Substitutions in a minibinder against Vibrio NirD

An arginine in a loop stood out among the valines, alanines and other residues of this site on Vibrio NirD, the putative small subunit of NAD(P)H nitrite reductase.

Target sequence: MWKKVCDINQLAPYQGVGCVFDEQQVALFLVPGKEARVFAVGNWDPISKAYVMSRGIVGTQGDTVCVASPMYKQHFSLETGECLEEPEQCLKTWSVELKGQEVWLQSATNE

Starting 86-residue minibinder: NEEEDSKFSKEELKAYRKGLAKDIKIISANNSLGSLAKFVRPGKEFLRDKVGLSKKGLKKFFKDLIKLLKGVSEEVIEVIEEEVNQ

Folding the sequences together gives this model.
């Protein structure tokens, strides 16, 4: 099931935004390019054990867009949630769809 | 100095506060006050338990946060103050 979480004009390039979706804290990241992309990952950092990923710094590792944890600087792929330094650690991810100016997420528990 | 006892620098706290203010504006516009409270509480606990702000440091942090929340309703401000005073 798809639900709207915010308008795209509430996001700024590369700047993380925390929101609440399905009673979970989600970090949204707008990454500009030929086609703007919005990524949704869990705000819970499993390494620092805190809800802080929305404050992470976006960067690239090769062609991979990632976010660095504000506490310990591990890098997580915004696409897959995988931690590049510790592959057994990952962020939860949500499917994102842009409908006009609206940002929509798909429930992780939906069929 | 209360701020200097924390694991975050003054610059890191300022950046965290700015980001949190933006999050609160988005959450309060799109969610219930109860969901806002559930978002704010772990943030306060993080600053206390992981960053190490003192009770005075937490009060200062959230006082400065509220200054960034121009235009939000009084109810949003009250939720934040309630979580800080617990």
């Amino acid at each position: 099931m798809w639900k709207k979480v915010c308008d795209i004009n509430q996001l700024a390039p590369y700047q993380g935004v925390g929101c609440v979706f399905d009673e979970q804290q989600v970090a949204l990241f707008l990454v500009p390019g030929k086609e703007a992309r919005v990524f949704a990952v869990g705000n819970w950092d499993p390494i620092s054990k805190a809800y802080v990923m929305s404050r992470g710094i976006v960067g690239t590792q090769g062609d991979t867009v990632c976010v660095a944890s504000p506490m310990y600087k591990q890098h997580f792929s915004l696409e897959t949630g995988e931690c590049l330094e510790e592959p057994e650690q990952c962020l939860k991810t949500w499917s994102v769809e842009l409908k006009g100016q609206e940002v929509w997420l798909q429930s992780a528990t939906n069929e | 100095n209360e701020e200097e006892d924390s694991k975050f620098s003054k610059e890191e706290l300022k950046a965290y506060r700015k980001g949190l203010a933006k999050d609160i504006k988005i959450i309060s516009a799109n969610n219930s006050l109860g969901s806002l409270a559930k978002f704010v509480r772990p943030g306060k606990e993080f600053l206390r338990d992981k960053v190490g702000l003192s009770k005075k440091g937490l009060k200062k942090f959230f006082k400065d946060l509220i200054k960034l929340l121009k235009g939000v309703s009084e109810e949003v401000i009250e939720v934040i103050e309630e979580e800080v005073n617990q």

All structures and outcomes here came from computed models of the complex, and nothing was measured.

That arginine, target R55, initially met Y16, G19 and D23 of binder helix 1. Further along the helix, K22, I26 and I27 lay against target Q10 and the strand from V17 to V20. Binder helix 2 contributed F39, P42, F46 and K50, the last three facing the target loop that includes S48 to V52. Each step was made on the best design so far, called the template, and compared with it.

1. D23S was predicted to destabilize the complex. Serine preserved the hydrogen bond from helix 1 to the backbone of target G18, but could not replace the aspartate's salt bridge with target R55. The backbone of binder G19 also lost its hydrogen bond to that arginine, so the negative charge probably helped seat the helix.

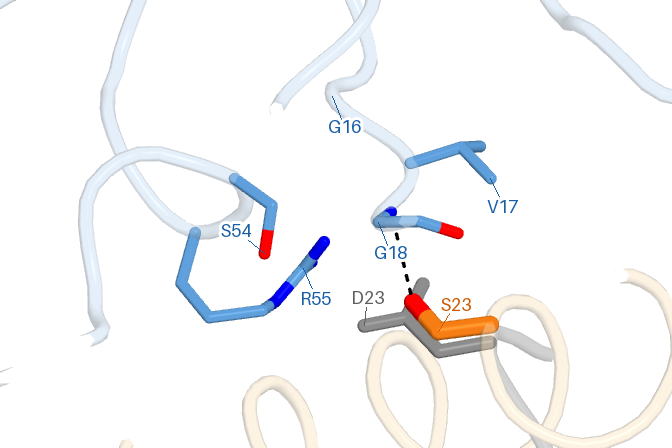
D23S near target G18 and R55, with the old side chain gray, the new one orange and target residues blue. Only one of the repeated predictions is pictured each time, with dashes for its possible hydrogen bonds; a bond that most other predictions lack is treated as absent in the text.

2. I27F was predicted to be very damaging. In helix 1, isoleucine had rested against target C19 and V20, whereas phenylalanine lay over V17, G18 and C19. A new salt bridge between binder K38 and target E23 did not compensate. The ring probably fitted this strand less well than a compact, branched side chain.

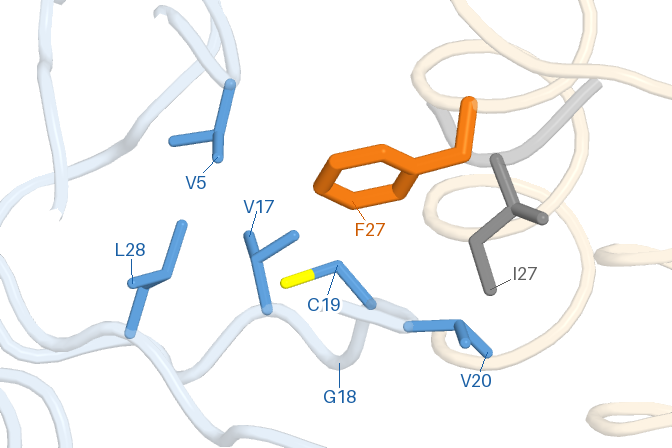
I27F beside target V17, G18, C19 and V20.

3. K22W was predicted to be damaging. Tryptophan kept the lysine's contacts with target Q10 and V17 and even added a hydrogen bond to the Q10 backbone. The contacts did not explain the result, and the starting design remained the template.

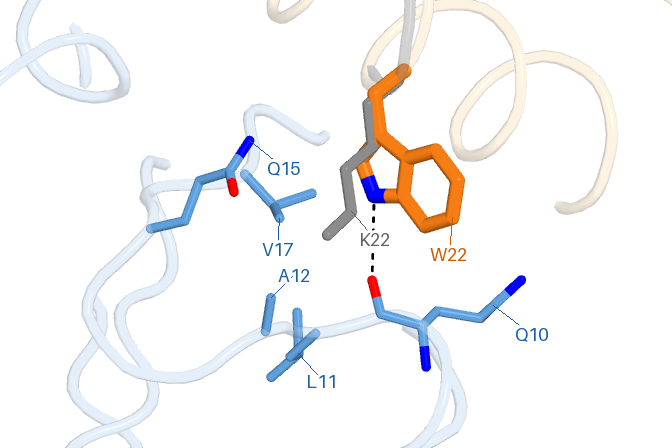
K22W with target Q10, A12 and V17.

4. N30E+E82K was predicted to stabilize the complex, and the pair entered the template. In helix 1, N30 had only grazed target V5, while E30 lay against target K4 and formed a salt bridge with it. Binder position 82, in helix 4, had no lasting target contact before or after. Position 30 offered the more visible explanation, but neither substitution was tested alone.

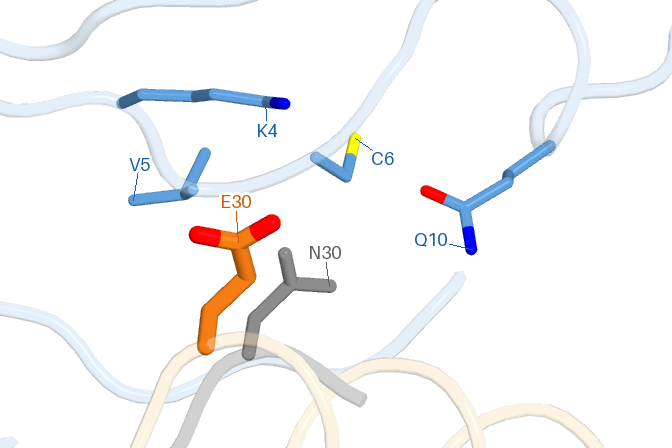
N30E near target K4, V5 and C6.

5. With I26A+E30R, the prediction was severe destabilization, and the binder could no longer be placed reliably. Alanine removed most of the side chain that had covered target Q10 and V17, while arginine reversed the charge facing target K4. Lost packing, repulsion or both could have been responsible.

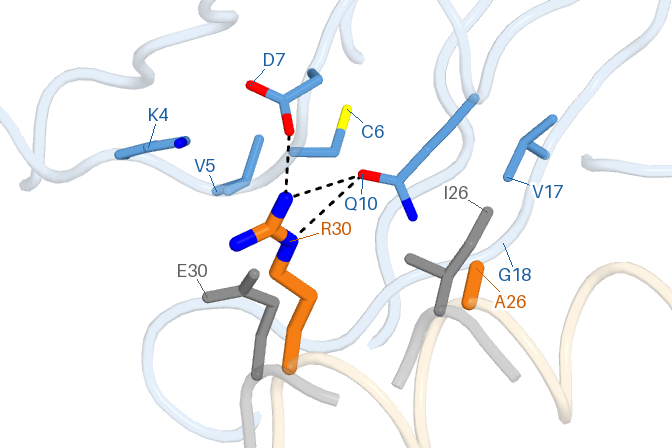
I26A+E30R with target K4, Q10 and V17.

6. K38H, in helix 2, was predicted to destabilize the complex and was dropped. Lysine and histidine each only brushed target Q25, so direct contacts gave no clear reason. Histidine's lower helix propensity was one possibility.

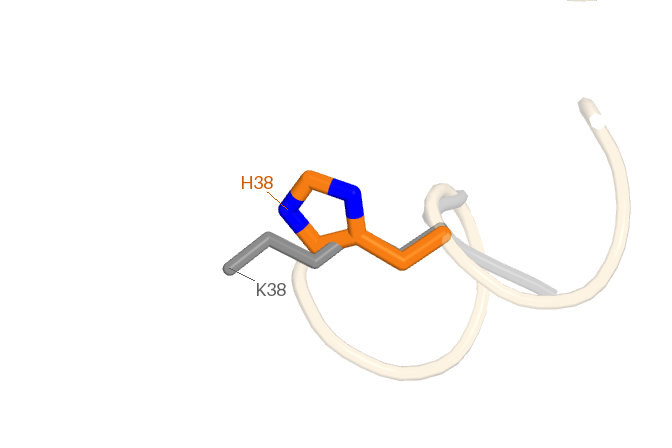
K38H on the binder, with no target residue near enough to be drawn.

7. F39L was predicted to be damaging. The phenylalanine in helix 2 had leaned on target V20 and Q25, which leucine scarcely reached. Binder S35 and K38 picked up contacts there, but K22, I27 and E30 in helix 1 lost some packing. The ring's reach may have helped both helices settle together.

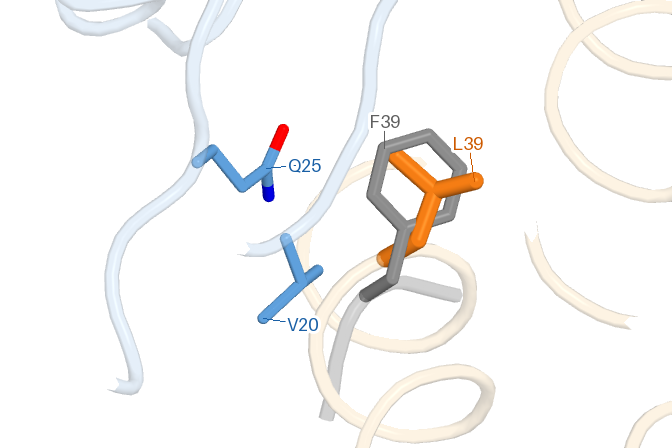
F39L beside target V20 and Q25.

8. I26T was predicted to destabilize the complex strongly. Threonine still touched target V17 but lost Q10. Elsewhere, binder F8 left target M71, and binder E30 came near the like charge of target D7. Threonine is also branched at the beta carbon, so isoleucine's greater size and hydrophobicity probably mattered.

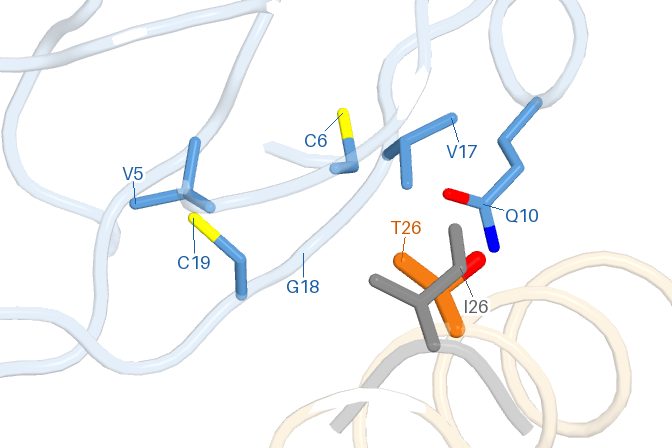
I26T among target Q10, V17, G18 and C19.

9. P42V was predicted to be advantageous and was carried forward. Both residues sat against target Y51, so no new partner accounted for the gain. Valine may have fitted the aromatic ring better, or eased helix 2 by restoring the backbone NH that proline lacks.

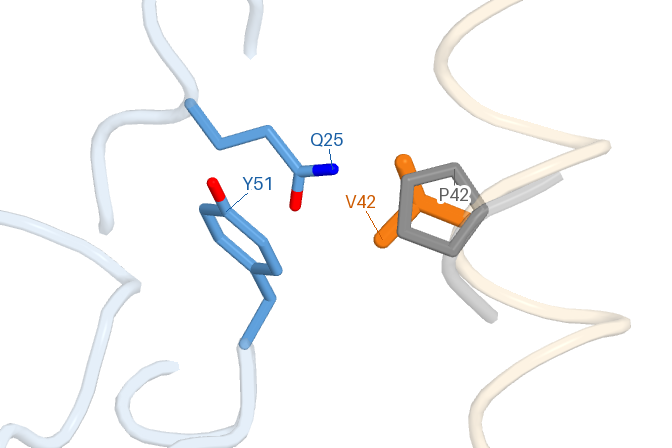
P42V with target Q25 and Y51.

10. For L20A, the prediction was a less stable complex. This helix 1 position had only glancing contact with target R55, as either leucine or alanine. Leucine's bulk may instead have supported the binder's own fold just behind the interface.

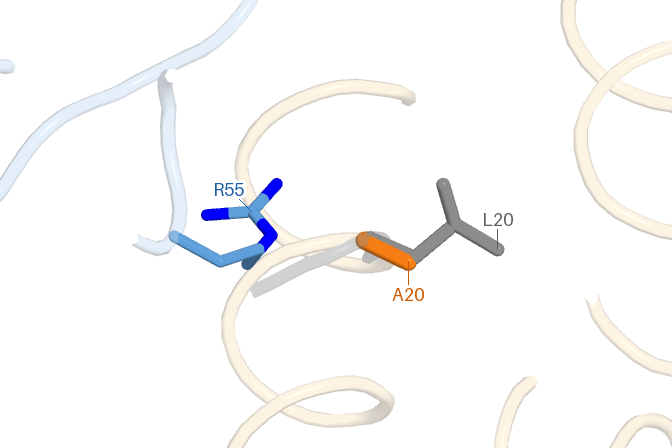
L20A near target R55.

11. E30Q was predicted to be tolerated, with essentially no change, and the template kept E30. Glutamine stayed against target V5 but gave up the packing and salt bridge with target K4, while binder N31 gained contact with target V20. The salt bridge therefore seemed dispensable when a polar side chain of similar shape remained.

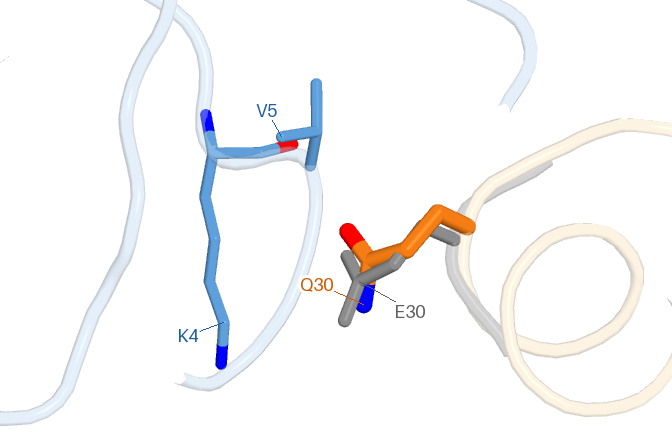
E30Q beside target K4 and V5.

12. E30L was predicted to be highly damaging. Like glutamine, leucine kept target V5 and lost K4, but this time binder I26 also came away from target V17. The missing salt bridge alone could not explain the difference, which suggested that this position suited a polar tip better than a forked hydrocarbon one.

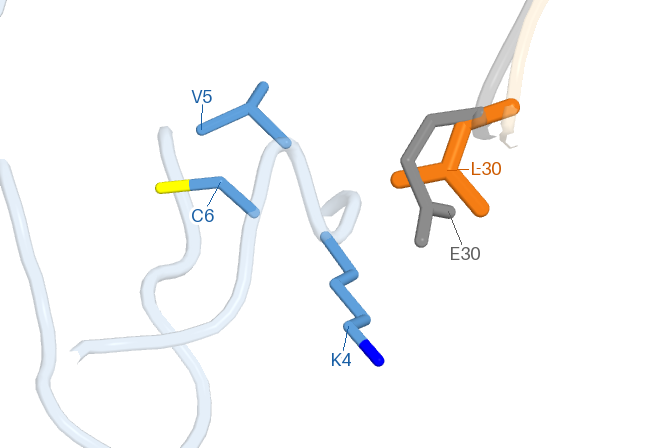
E30L with target K4, V5 and C6.

13. L20E was predicted to destabilize the complex severely, leaving no dependable binding arrangement. Leucine had only skimmed target R55, and an opposite charge near that arginine evidently did not make up for its removal. Together with L20A, this suggested a partly buried position, where an acid would pay heavily for shedding water.

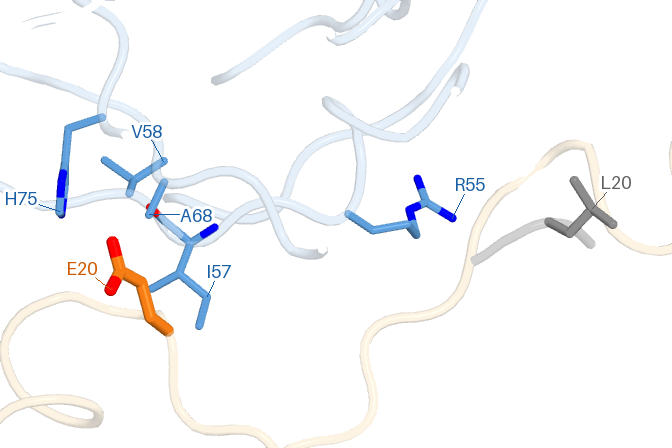
L20E laid onto the earlier design's pose, near target R55, I57 and V58.

14. I27M was predicted to do substantial damage. Methionine reached target C19 and V20 just as isoleucine had, but binder E30 approached the negatively charged target D7, and binder S35 and F39 made new contacts with the strand. A longer, more flexible side chain may have shifted the binder, so hydrophobicity alone seemed insufficient.

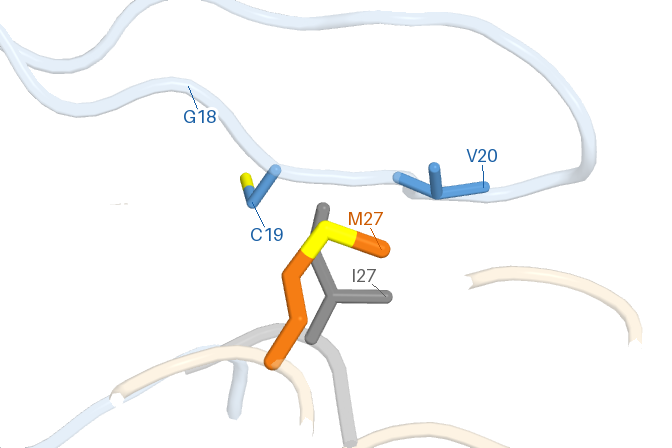
I27M against target G18, C19 and V20.

15. F46R was predicted to be severely damaging, and the model gave no trustworthy placement for the binder. From helix 2, phenylalanine had nestled among target A50, V52 and M71. Those nonpolar side chains suited an aromatic ring and probably offered nothing to offset burying arginine's charge.

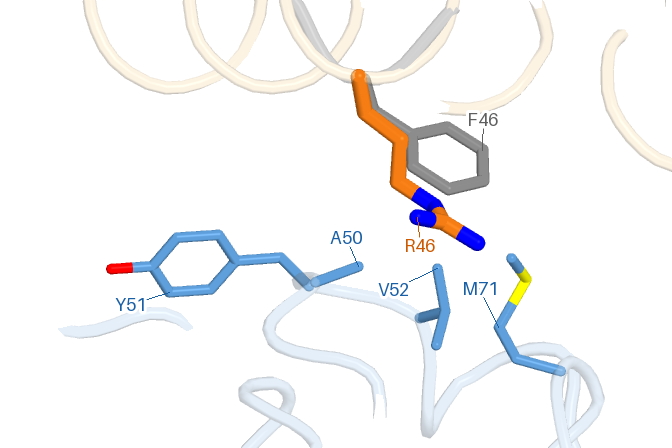
F46R laid onto the earlier design's pose, with target A50, V52 and M71.

16. Y16W was predicted to stabilize the complex and joined the template. Tyrosine in helix 1 had lain against target R55 alone, while tryptophan kept that contact and extended to target V52 and P70. The broader nonpolar coverage apparently outweighed the loss of the hydrogen bond between the binder's G19 backbone and target R55.

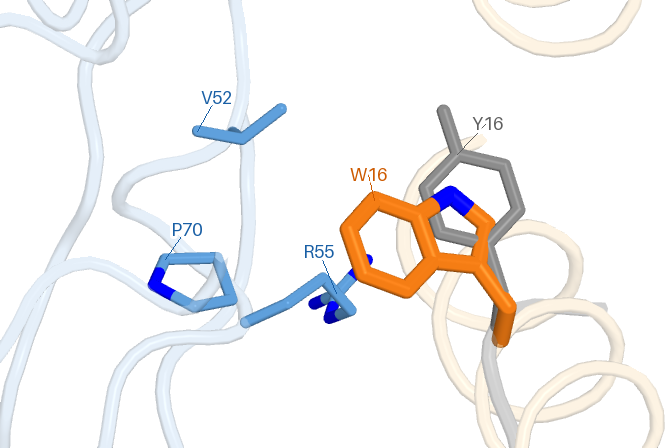
Y16W with target V52, R55 and P70.

17. I27W was predicted to destabilize the complex greatly. Where isoleucine had fitted against target C19 and V20, tryptophan yielded no reliable docked structure. The indole was probably too bulky, in keeping with the tight shape requirement suggested by phenylalanine and methionine.

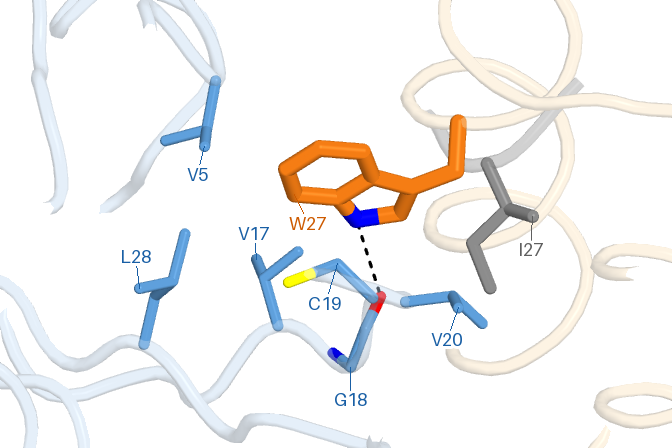
I27W near target V17, G18, C19 and V20.

18. S35N was predicted to be neutral, so the template kept its serine. That helix 2 residue had hardly touched target E23, whereas asparagine settled against target V20, and binder N31 gained a hydrogen bond to the same valine's backbone. The added contacts brought no net benefit, perhaps because polar groups had to give up water to make them.

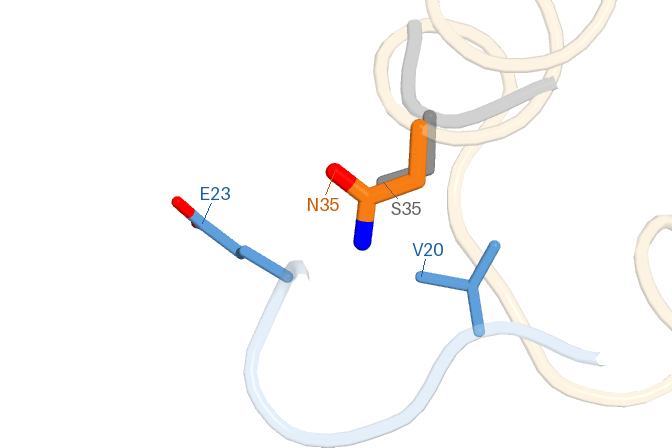
S35N beside target V20 and E23.

The best design overall carried Y16W+N30E+P42V+E82K. It was predicted to form a far more stable complex than the starting design, and its interface was modelled with confidence.

Final sequence: NEEEDSKFSKEELKAWRKGLAKDIKIISAENSLGSLAKFVRVGKEFLRDKVGLSKKGLKKFFKDLIKLLKGVSEEVIEVIEKEVNQ

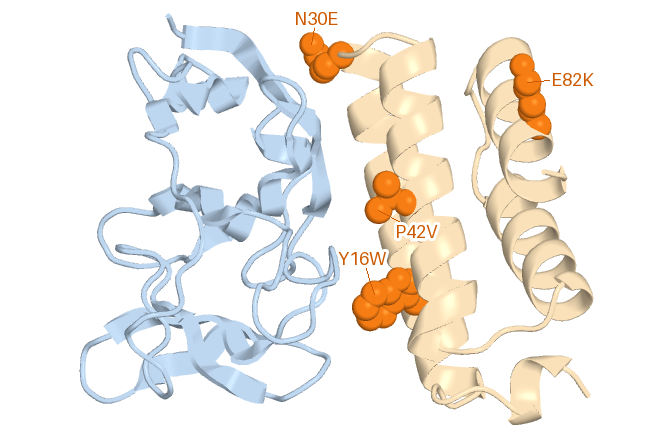
The whole final complex, with the target pale blue, the binder pale orange and the side chains that differ from the start as orange spheres.

On binder helix 1, the predictions favored tryptophan at 16 to span target V52, R55 and P70, and aspartate at 23 to engage both target R55 and the G18 backbone. They favored isoleucine at binder positions 26 and 27 against the target strand, and leucine at binder position 20 despite its slight contact. Binder position 30, near target K4 and V5, did about equally well with glutamate or glutamine.

On binder helix 2, they favored phenylalanine at 39 by target Q25, valine at 42 on target Y51, and phenylalanine at 46 among target A50, V52 and M71. Binder K50 hydrogen bonded to the backbone of target S48 but was never varied.

The binder changes to avoid, according to the predictions, were removing the charge at 23, shrinking 20, 26 or 39, and trading the lysines at 22 and 38 for the rings tried there. The heaviest predicted penalties from single substitutions came with an acid at 20, threonine at 26, a longer or aromatic side chain at 27, leucine at 30 and arginine at 46.